Shaping a nanobody against a PapB/FocB family regulator

The target was a PapB/FocB family transcriptional regulator of fimbrial expression from Escherichia coli, with the sequence: MCKDDTKCCPKINSNELYPGGVDEKHFLLLVSIAPIYSVNVYKSLRAYFVEGRSRRYICDNYKINNGYLTVSINKINNLHRSLIRILRYYV

The binder was a nanobody (VHH) that began as: QVQLVESGGGLVQAGGSLRLSCAASGSISYILFMGWYRQAPGKQRELVAAINRAGAPDYADSVKGRFTISRDNAKNTVYLQMNSLKPGDTAVYYCNLIAVSDDDAGEYWGQGTQVTVSS

Predicted starting complex, target first:
Amino acid sequence: MCKDDTKCCPKINSNELYPGGVDEKHFLLLVSIAPIYSVNVYKSLRAYFVEGRSRRYICDNYKINNGYLTVSINKINNLHRSLIRILRYYV
Amino acid sequence: QVQLVESGGGLVQAGGSLRLSCAASGSISYILFMGWYRQAPGKQRELVAAINRAGAPDYADSVKGRFTISRDNAKNTVYLQMNSLKPGDTAVYYCNLIAVSDDDAGEYWGQGTQVTVSS
């Protein structure tokens, strides 16, 4: 365990992926680790994480309801948090 | 680099059938989705069918029951069997691959193949 909080990884503010804040290649690598999604769910999540579209826009333009979109977003963020927590064992 | 080679388009009478093929080659580590989109003149490109790694298909409502997507994992090839074709199916059909290669990750497109359904 790190004794110096300023040097310890992962950083707390990186525990969540924000809309539009995810690089396309990073997003696709995350999805490659996650369970296989339908292409519609994949594109919905890409619109959220990569393009920064609102949840309303996504529900209006894709065949996805807000509840399922929320579950899907949470799956990606949970994967992201897990990756941050185990990163120190690989670097 | 990933390359997509499409075949099988052409002219067919209404009620007829065509089979499209698309072979993906190159340094591909993992394919998330393979699929087909189409675009008619003056319209937006739309999903026709996609198939995930496990072989589960997803279809546009307008083609359900008439089109069947399949894949051959050994050949990295996706097929679209198009039956009971209608004039409204006339479009350029594009092969699509969403994949991770050894060096990169991305979405890849074929050049498109014309399908024309005469009435």
């Amino acid at each position: 365990m790190c004794k110096d909080d300023t040097k310890c990884c992962p950083k707390i503010n990186s525990n969540e992926l924000y809309p539009g804040g995810v690089d396309e290649k990073h997003f696709l690598l995350l999805v490659s680790i996650a369970p296989i999604y339908s292409v519609n769910v994949y594109k919905s999540l890409r619109a959220y994480f990569v393009e920064g579209r609102s949840r309303r826009y996504i529900c209006d333009n894709y065949k996805i309801n807000n509840g399922y979109l929320t579950v899907s977003i949470n799956k990606i963020n949970n994967l992201h948090r897990s990756l941050i927590r185990i990163l120190r064992y690989y670097v | 680099q990933v390359q997509l080679v499409e075949s099988g388009g052409g002219l067919v009478q209404a009620g007829g059938s065509l089979r499209l093929s698309c072979a993906a080659s190159g340094s591909i580590s993992y394919i998330l989705f393979m699929g087909w989109y189409r675009q008619a003149p003056g319209k937006q490109r739309e999903l026709v069918a996609a198939i995930n790694r496990a072989g589960a298909p997803d279809y546009a409502d307008s083609v359900k029951g008439r089109f069947t997507i399949s894949r051959d994992n050994a050949k990295n090839t996706v097929y679209l069997q198009m039956n009971s074709l209608k004039p409204g199916d006339t479009a350029v059909y594009y092969c699509n691959l969403i994949a991770v290669s050894d060096d990169d990750a991305g979405e890849y497109w074929g050049q498109g193949t014309q399908v024309t359904v005469s009435s």

Residues are numbered sequentially along each chain, without an antibody numbering scheme. All structures and binding effects described here were predicted, and none was measured.

The site comprised a helical stretch of the target carrying E24, K25, L28, L29, V31 and S32, a loop from P35 to S38, and another helical stretch carrying V39, N40, Y42 and K43. In the binder's CDR1, Y30 rested against target S32, L32 against V31 and S32, and F33 against Y37, S38, V39 and Y42. In CDR2, A50 met target V39. In CDR3, I98, V100 and A105 lay against target Y42, L29 and L28, respectively, while D104 and E107 formed salt bridges with K25 and K43. From the framework, the binder's own Y37 hydrogen-bonded to target K43, and D61 paired with target K63. This nanobody served as the working design until a candidate outperformed it.

The first candidate carried E107->D in CDR3, and predicted binding was essentially unchanged. Aspartate kept the negative charge on a shorter side chain, but lost the salt bridge to target K43 and found no lasting replacement. That bridge therefore seemed dispensable. The working design kept E107.

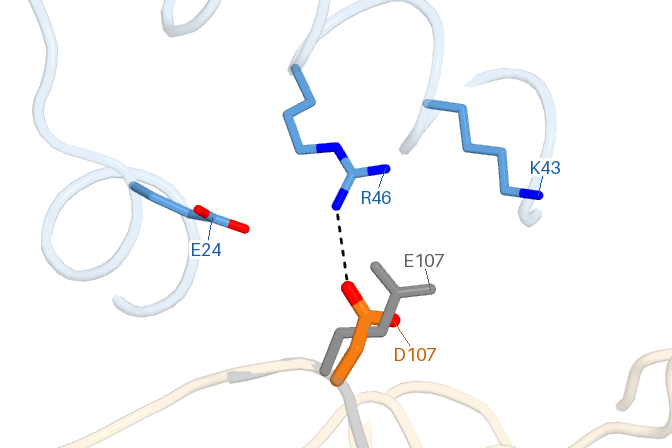
E107->D is shown with the old side chain in gray, the new one in orange, and target E24, K43 and R46 in blue. The close-ups each come from a single predicted structure, whose polar contacts are dashed; the discussion ignores those that don't recur across predictions.

The substitution I98->M, also in CDR3, was predicted to impair binding. Isoleucine had packed against target Y42, whereas the methionine candidate could not be placed reliably on the target. A longer, more flexible side chain may have supported the aromatic ring less well, and I98 stayed.

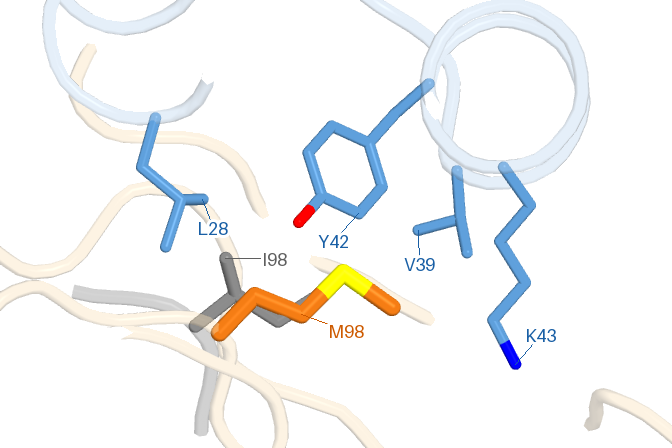
I98->M is shown with target L28, V39, Y42 and K43.

For L32->W in CDR1, the predicted effect was negative. Leucine had fitted against target V31 and S32, and with tryptophan no dependable model of the complex emerged. The indole ring was plausibly too bulky for that space. The substitution was dropped.

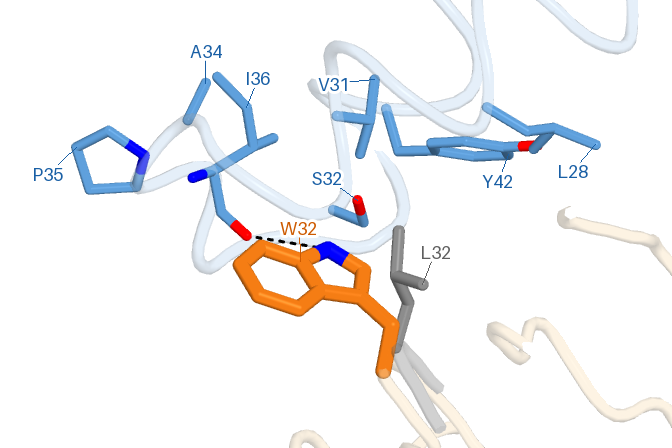
Binder L32->W appears among target residues including V31, S32, I36 and Y42.

S101->P in CDR3 made little difference to predicted binding. Serine had no persistent contact with the target, and proline only grazed target K25 and L28. The loop apparently tolerated proline's restricted backbone without profiting from it, so S101 remained.

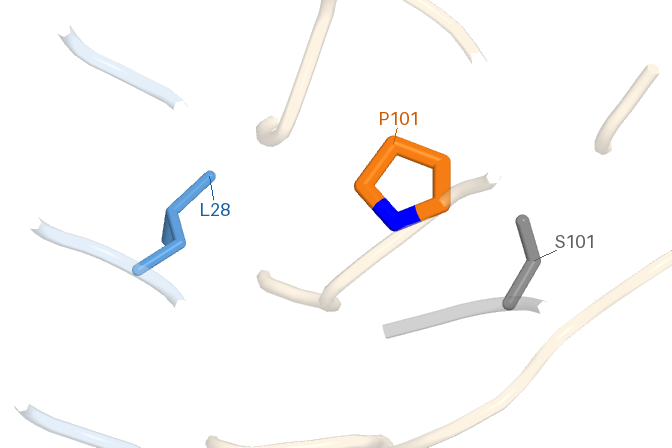
S101->P is shown beside target L28.

The next candidate, I98->T, had a neutral predicted effect. Threonine lay against target Y42 as isoleucine had. Both residues branch at the beta carbon, next to the backbone, and methionine does not, which suggested that shape mattered more here than hydrophobicity alone. The working design retained I98.

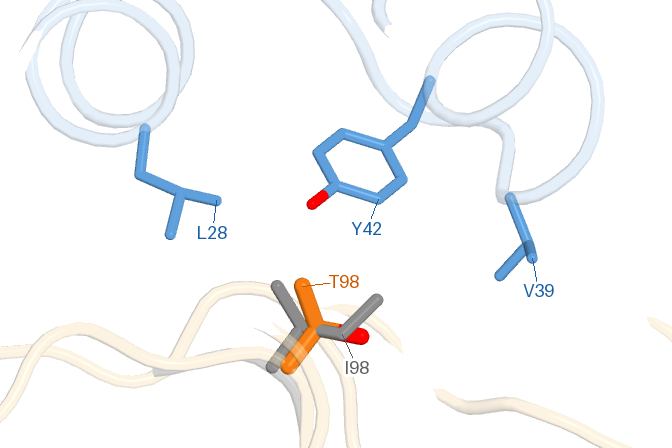
I98->T is drawn with target L28, V39 and Y42.

Y30->S and F33->E, made together in CDR1, were predicted to impair binding severely. Y30 had covered target S32, and F33 had spanned target Y37, S38, V39 and Y42. With both rings gone, the binder had no convincing position on the target. Putting a charge against a largely nonpolar patch was a likely cause, although the two substitutions were not separated. Neither was kept.

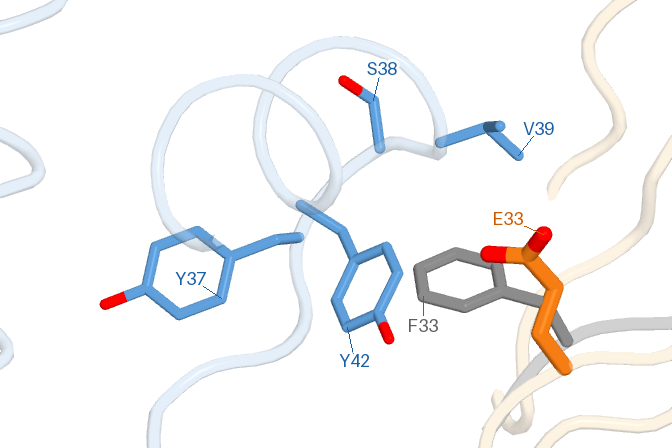
F33->E is shown facing target Y37, S38, V39 and Y42.

A105->E in CDR3 was predicted to improve binding. Alanine had packed against target L28, which glutamate merely brushed, so the local contact did not explain the gain. Elsewhere, however, binder R53 gained a hydrogen bond to the backbone of target V31, binder V100 settled against target L28, and the backbone of binder D103 bonded to target K25. The benefit may have come from this wider adjustment. The candidate became the working design.

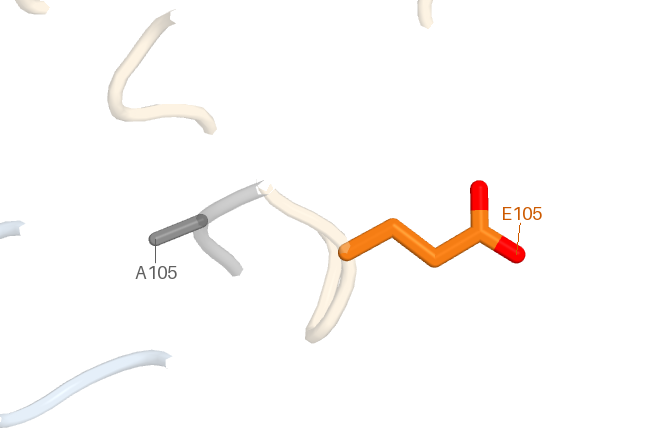
A105->E is shown with the old binder laid onto the new pose and no target residue near enough to draw.

Combining V100->L and D104->E in CDR3 left predicted binding about where it was. Leucine extended valine's packing from target L28 to L29 as well. At binder position 104, glutamate skimmed target E24 and K25, where aspartate had by now only skimmed E24. The extra reach brought no net advantage, and the pair was set aside.

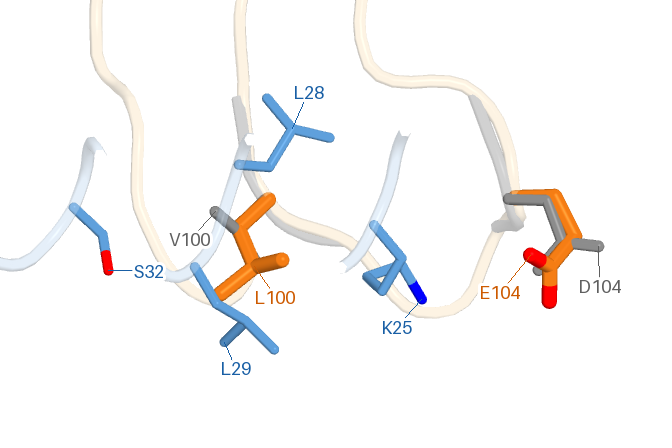
V100->L and D104->E appear with target K25, L28, L29 and S32.

For I98->Y with E105->V, the predicted effect was strongly negative. The working design had I98 against target Y42 and E105 lightly touching target L28, but this candidate yielded no trustworthy arrangement. A large ring at position 98 could have crowded Y42, and removing the recently adopted glutamate could also have contributed. Both substitutions were discarded.

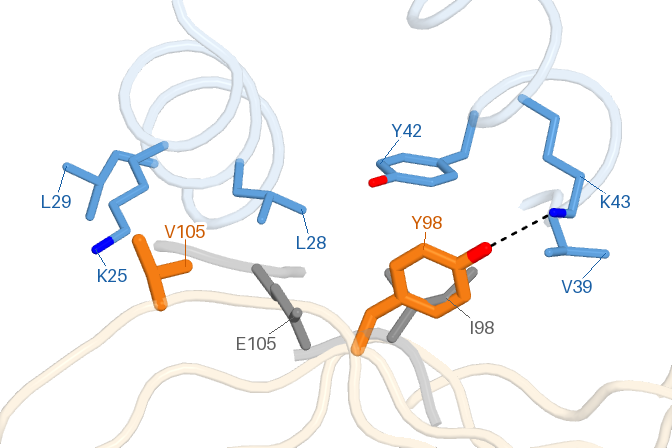
I98->Y and E105->V are shown with target residues including K25, L28, Y42 and K43.

D103->T in CDR3 was predicted to leave binding much the same. Both residues hydrogen-bonded to target K25 through their own backbone, which probably explained why the side chain and its charge could be exchanged so freely. D103 was retained.

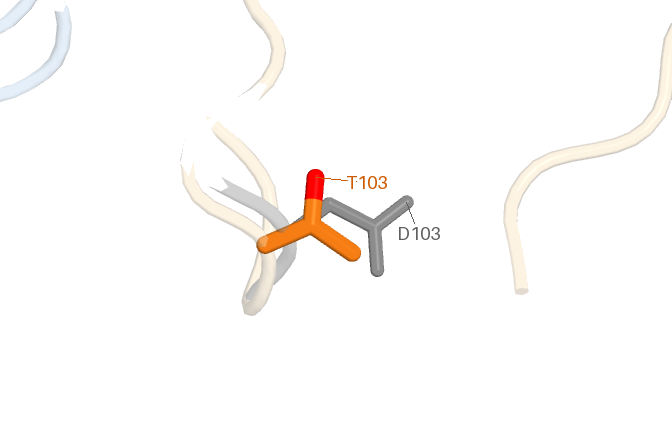
D103->T is shown with no target residue within drawing distance.

For Y30->V in CDR1, the predicted effect was positive. Tyrosine had leaned on target S32, while valine made no stable target contact, and binder R53 also lost its hydrogen bond to the backbone of target V31. These losses did not account for the improvement, though a smaller residue might have let CDR1 sit more comfortably. V30 joined E105 in the working design.

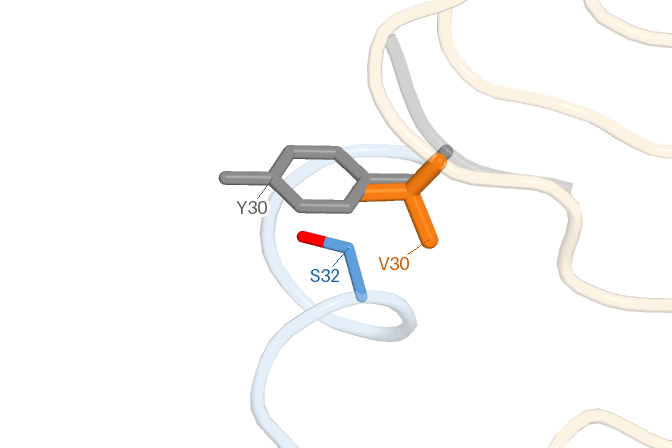
Y30->V is drawn next to target S32.

A candidate carrying L32->Y and E105->L was predicted to impair binding greatly. Binder L32 had packed against target V31 and S32, and E105 had just reached target L28. After the change, no reliable complex could be modelled. The result echoed the earlier tryptophan at position 32, but the loss of glutamate prevented blaming tyrosine alone. The working design stood.

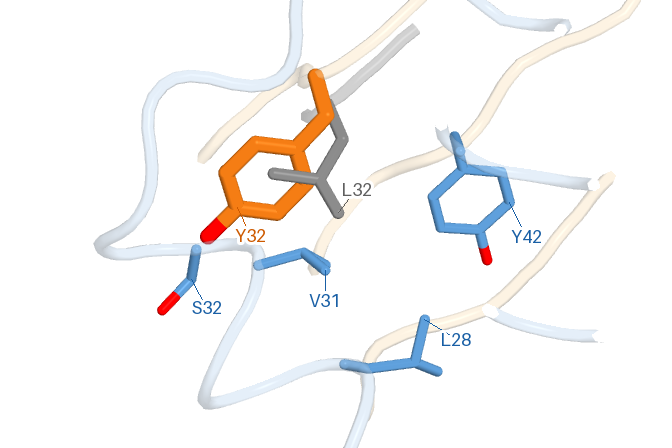
Binder L32->Y is shown with target L28, V31, S32 and Y42.

The charge reversal D104->R had no appreciable predicted effect. Aspartate had made glancing contact with target E24 and K25, and arginine did so only with E24. Despite its salt bridge in the starting design, this CDR3 position now appeared too peripheral for charge to matter much. D104 stayed.

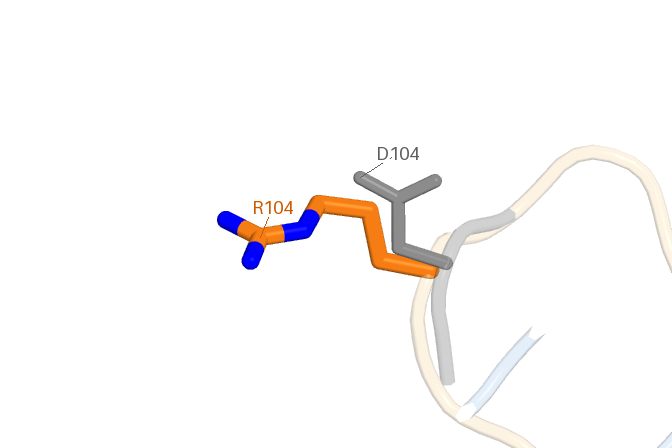
D104->R appears without target residues, none being close enough to draw.

V30->Y in CDR1 and G106->S in CDR3 were together predicted to impair binding. The restored tyrosine packed against target S32 and hydrogen-bonded to its backbone. Serine bonded to target E24 and pressed on L28, both of which glycine had scarcely touched, and binder F33 reached target I36. Against these gains, binder N52 and R53 lost hydrogen bonds to the backbones of target Y37 and S32, respectively. New contacts in CDR1 and CDR3 seemed to come at the expense of CDR2, and the pair was rejected.

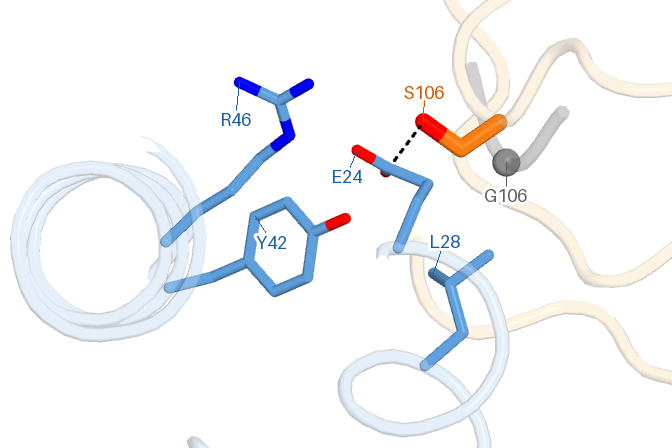
G106->S is shown with target E24, L28, Y42 and R46.

The predicted effect of N52->W in CDR2 was strongly negative. Asparagine had hydrogen-bonded to the backbone of target Y37. Tryptophan bonded instead to the backbone of target I36 and spread over V31, I36, Y37, S38, V39 and Y42, while binder R53 regained its bond to the backbone of target V31. However, binder F33 lost its packing on target Y37, S38 and Y42. The new ring had apparently competed for a surface that F33 already served well, so N52 was kept.

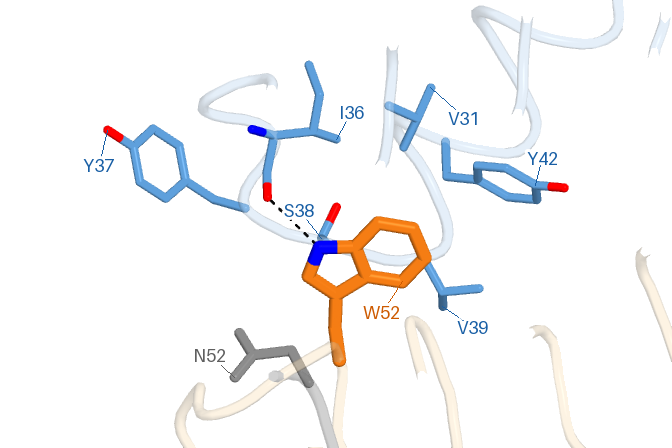
N52->W is drawn among target V31, I36, Y37, S38, V39 and Y42.

L32->V in CDR1, combined with V100->I in CDR3, was predicted to improve binding. Binder V32 kept leucine's contact with target V31 but released S32, and I100 extended valine's packing from target L28 to K25 and L29. Binder L47 now met target V39, binder D58 hydrogen-bonded to that residue's backbone, and binder N52 switched its bond from the backbone of target Y37 to that of I36. Binder F33 left target S38, and the backbone of binder S101 lost a bond to target K25. Two conservative changes seemed to have reseated the nanobody, and both entered the working design.

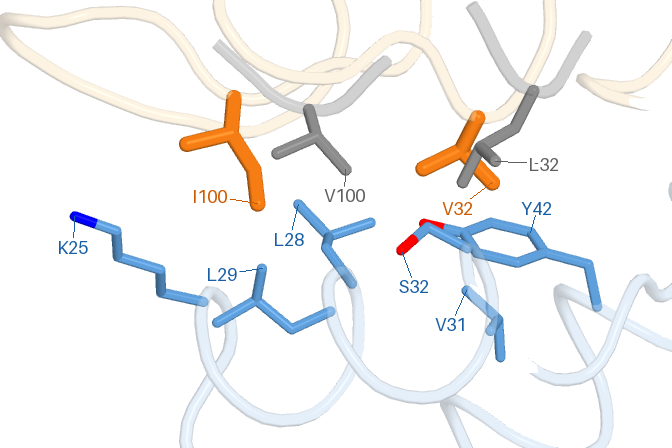
Binder L32->V and V100->I are shown with target K25, L28, L29, V31, S32 and Y42.

The reversion V32->L, with I100 left in place, had a negative predicted effect. Leucine again touched target S32 as well as V31, binder F33 and A50 regained target S38 and V39, respectively, and N52 returned from the backbone of target I36 to that of Y37. Binder D58 lost its bond to target V39, and I100 lost target K25. This candidate isolated position 32 and showed that valine itself contributed, perhaps by allowing the altered seating. V32 remained.

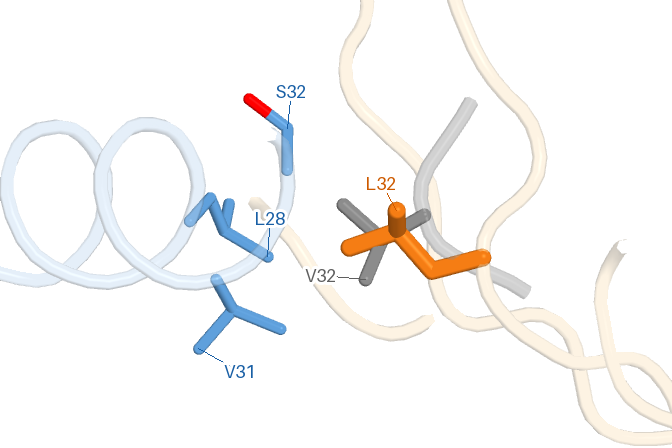
Binder V32->L appears beside target L28, V31 and S32.

I98->L was predicted to impair binding sharply. Leucine still lay against target Y42, but binder I100 lost target K25 and binder E105 lost its packing on target E24, while binder V32 and F33 picked up target S32 and S38, respectively. Because leucine and isoleucine are isomers, the result pointed to shape: beta branching may have helped position the rest of CDR3, in keeping with the tolerance of threonine. I98 was preserved.

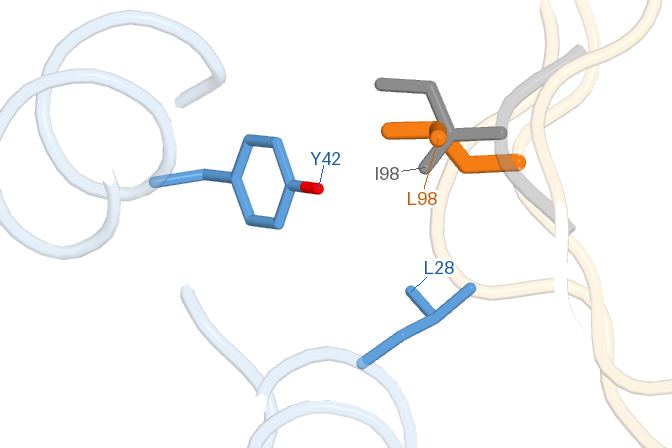
I98->L is shown with target L28 and Y42.

For V32->M, the predicted effect was large and negative. Methionine reached beyond target V31 to S32, binder F33 regained target S38, and N52 shifted from the backbone of target I36 to that of Y37. Binder L47 and D58 both lost their hold on target V39. As with leucine, a longer side chain seemed to undo the seating that valine allowed, and the substitution was not adopted.

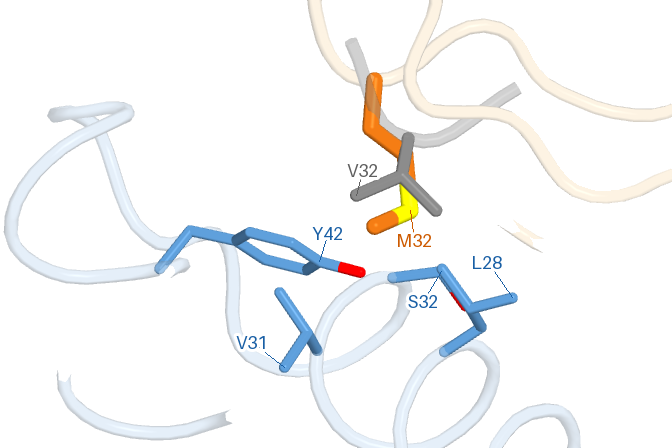
Binder V32->M is drawn with target L28, V31, S32 and Y42.

The best design overall carried Y30->V, L32->V, V100->I and A105->E. Its predicted binding was far better than that of the starting nanobody, and its interface was modelled with moderate confidence. Its sequence was: QVQLVESGGGLVQAGGSLRLSCAASGSISVIVFMGWYRQAPGKQRELVAAINRAGAPDYADSVKGRFTISRDNAKNTVYLQMNSLKPGDTAVYYCNLIAISDDDEGEYWGQGTQVTVSS

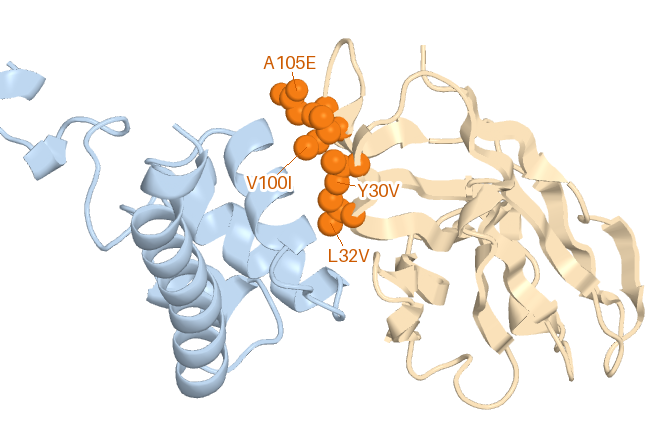
The whole final complex is shown with the target in pale blue, the binder in pale orange, and the side chains that differ from the start as orange spheres.

Taken together, the predictions favored compact, beta-branched side chains against this target's helices. Binder position 32 did best with valine against target V31, and position 98 suited isoleucine, or threonine, against target Y42. I100 covered target K25, L28 and L29, although its own benefit was not isolated. Glutamate was preferred to alanine at position 105, where it ended up against target E24, K25 and L28, and valine was preferred to tyrosine at position 30 despite making no lasting contact.

Around the target's loop, the favored design kept the aromatic F33 against target Y37, V39 and Y42, with the small polar N52 and D58 bonding to the backbones of target I36 and V39. Binder L47, A56 and Y37 added contacts with target V39, Y37 and K43, respectively. The substitutions tried at binder positions 101, 103, 104 and 107 mattered little. The predictions argued against long or aromatic residues at position 32, residues without beta branching at 98, a bulky ring at 52 and, less certainly, a charge at 33. Added contact often brought no predicted gain when it displaced contacts elsewhere, so each side chain had to be judged by its effect on the whole interface.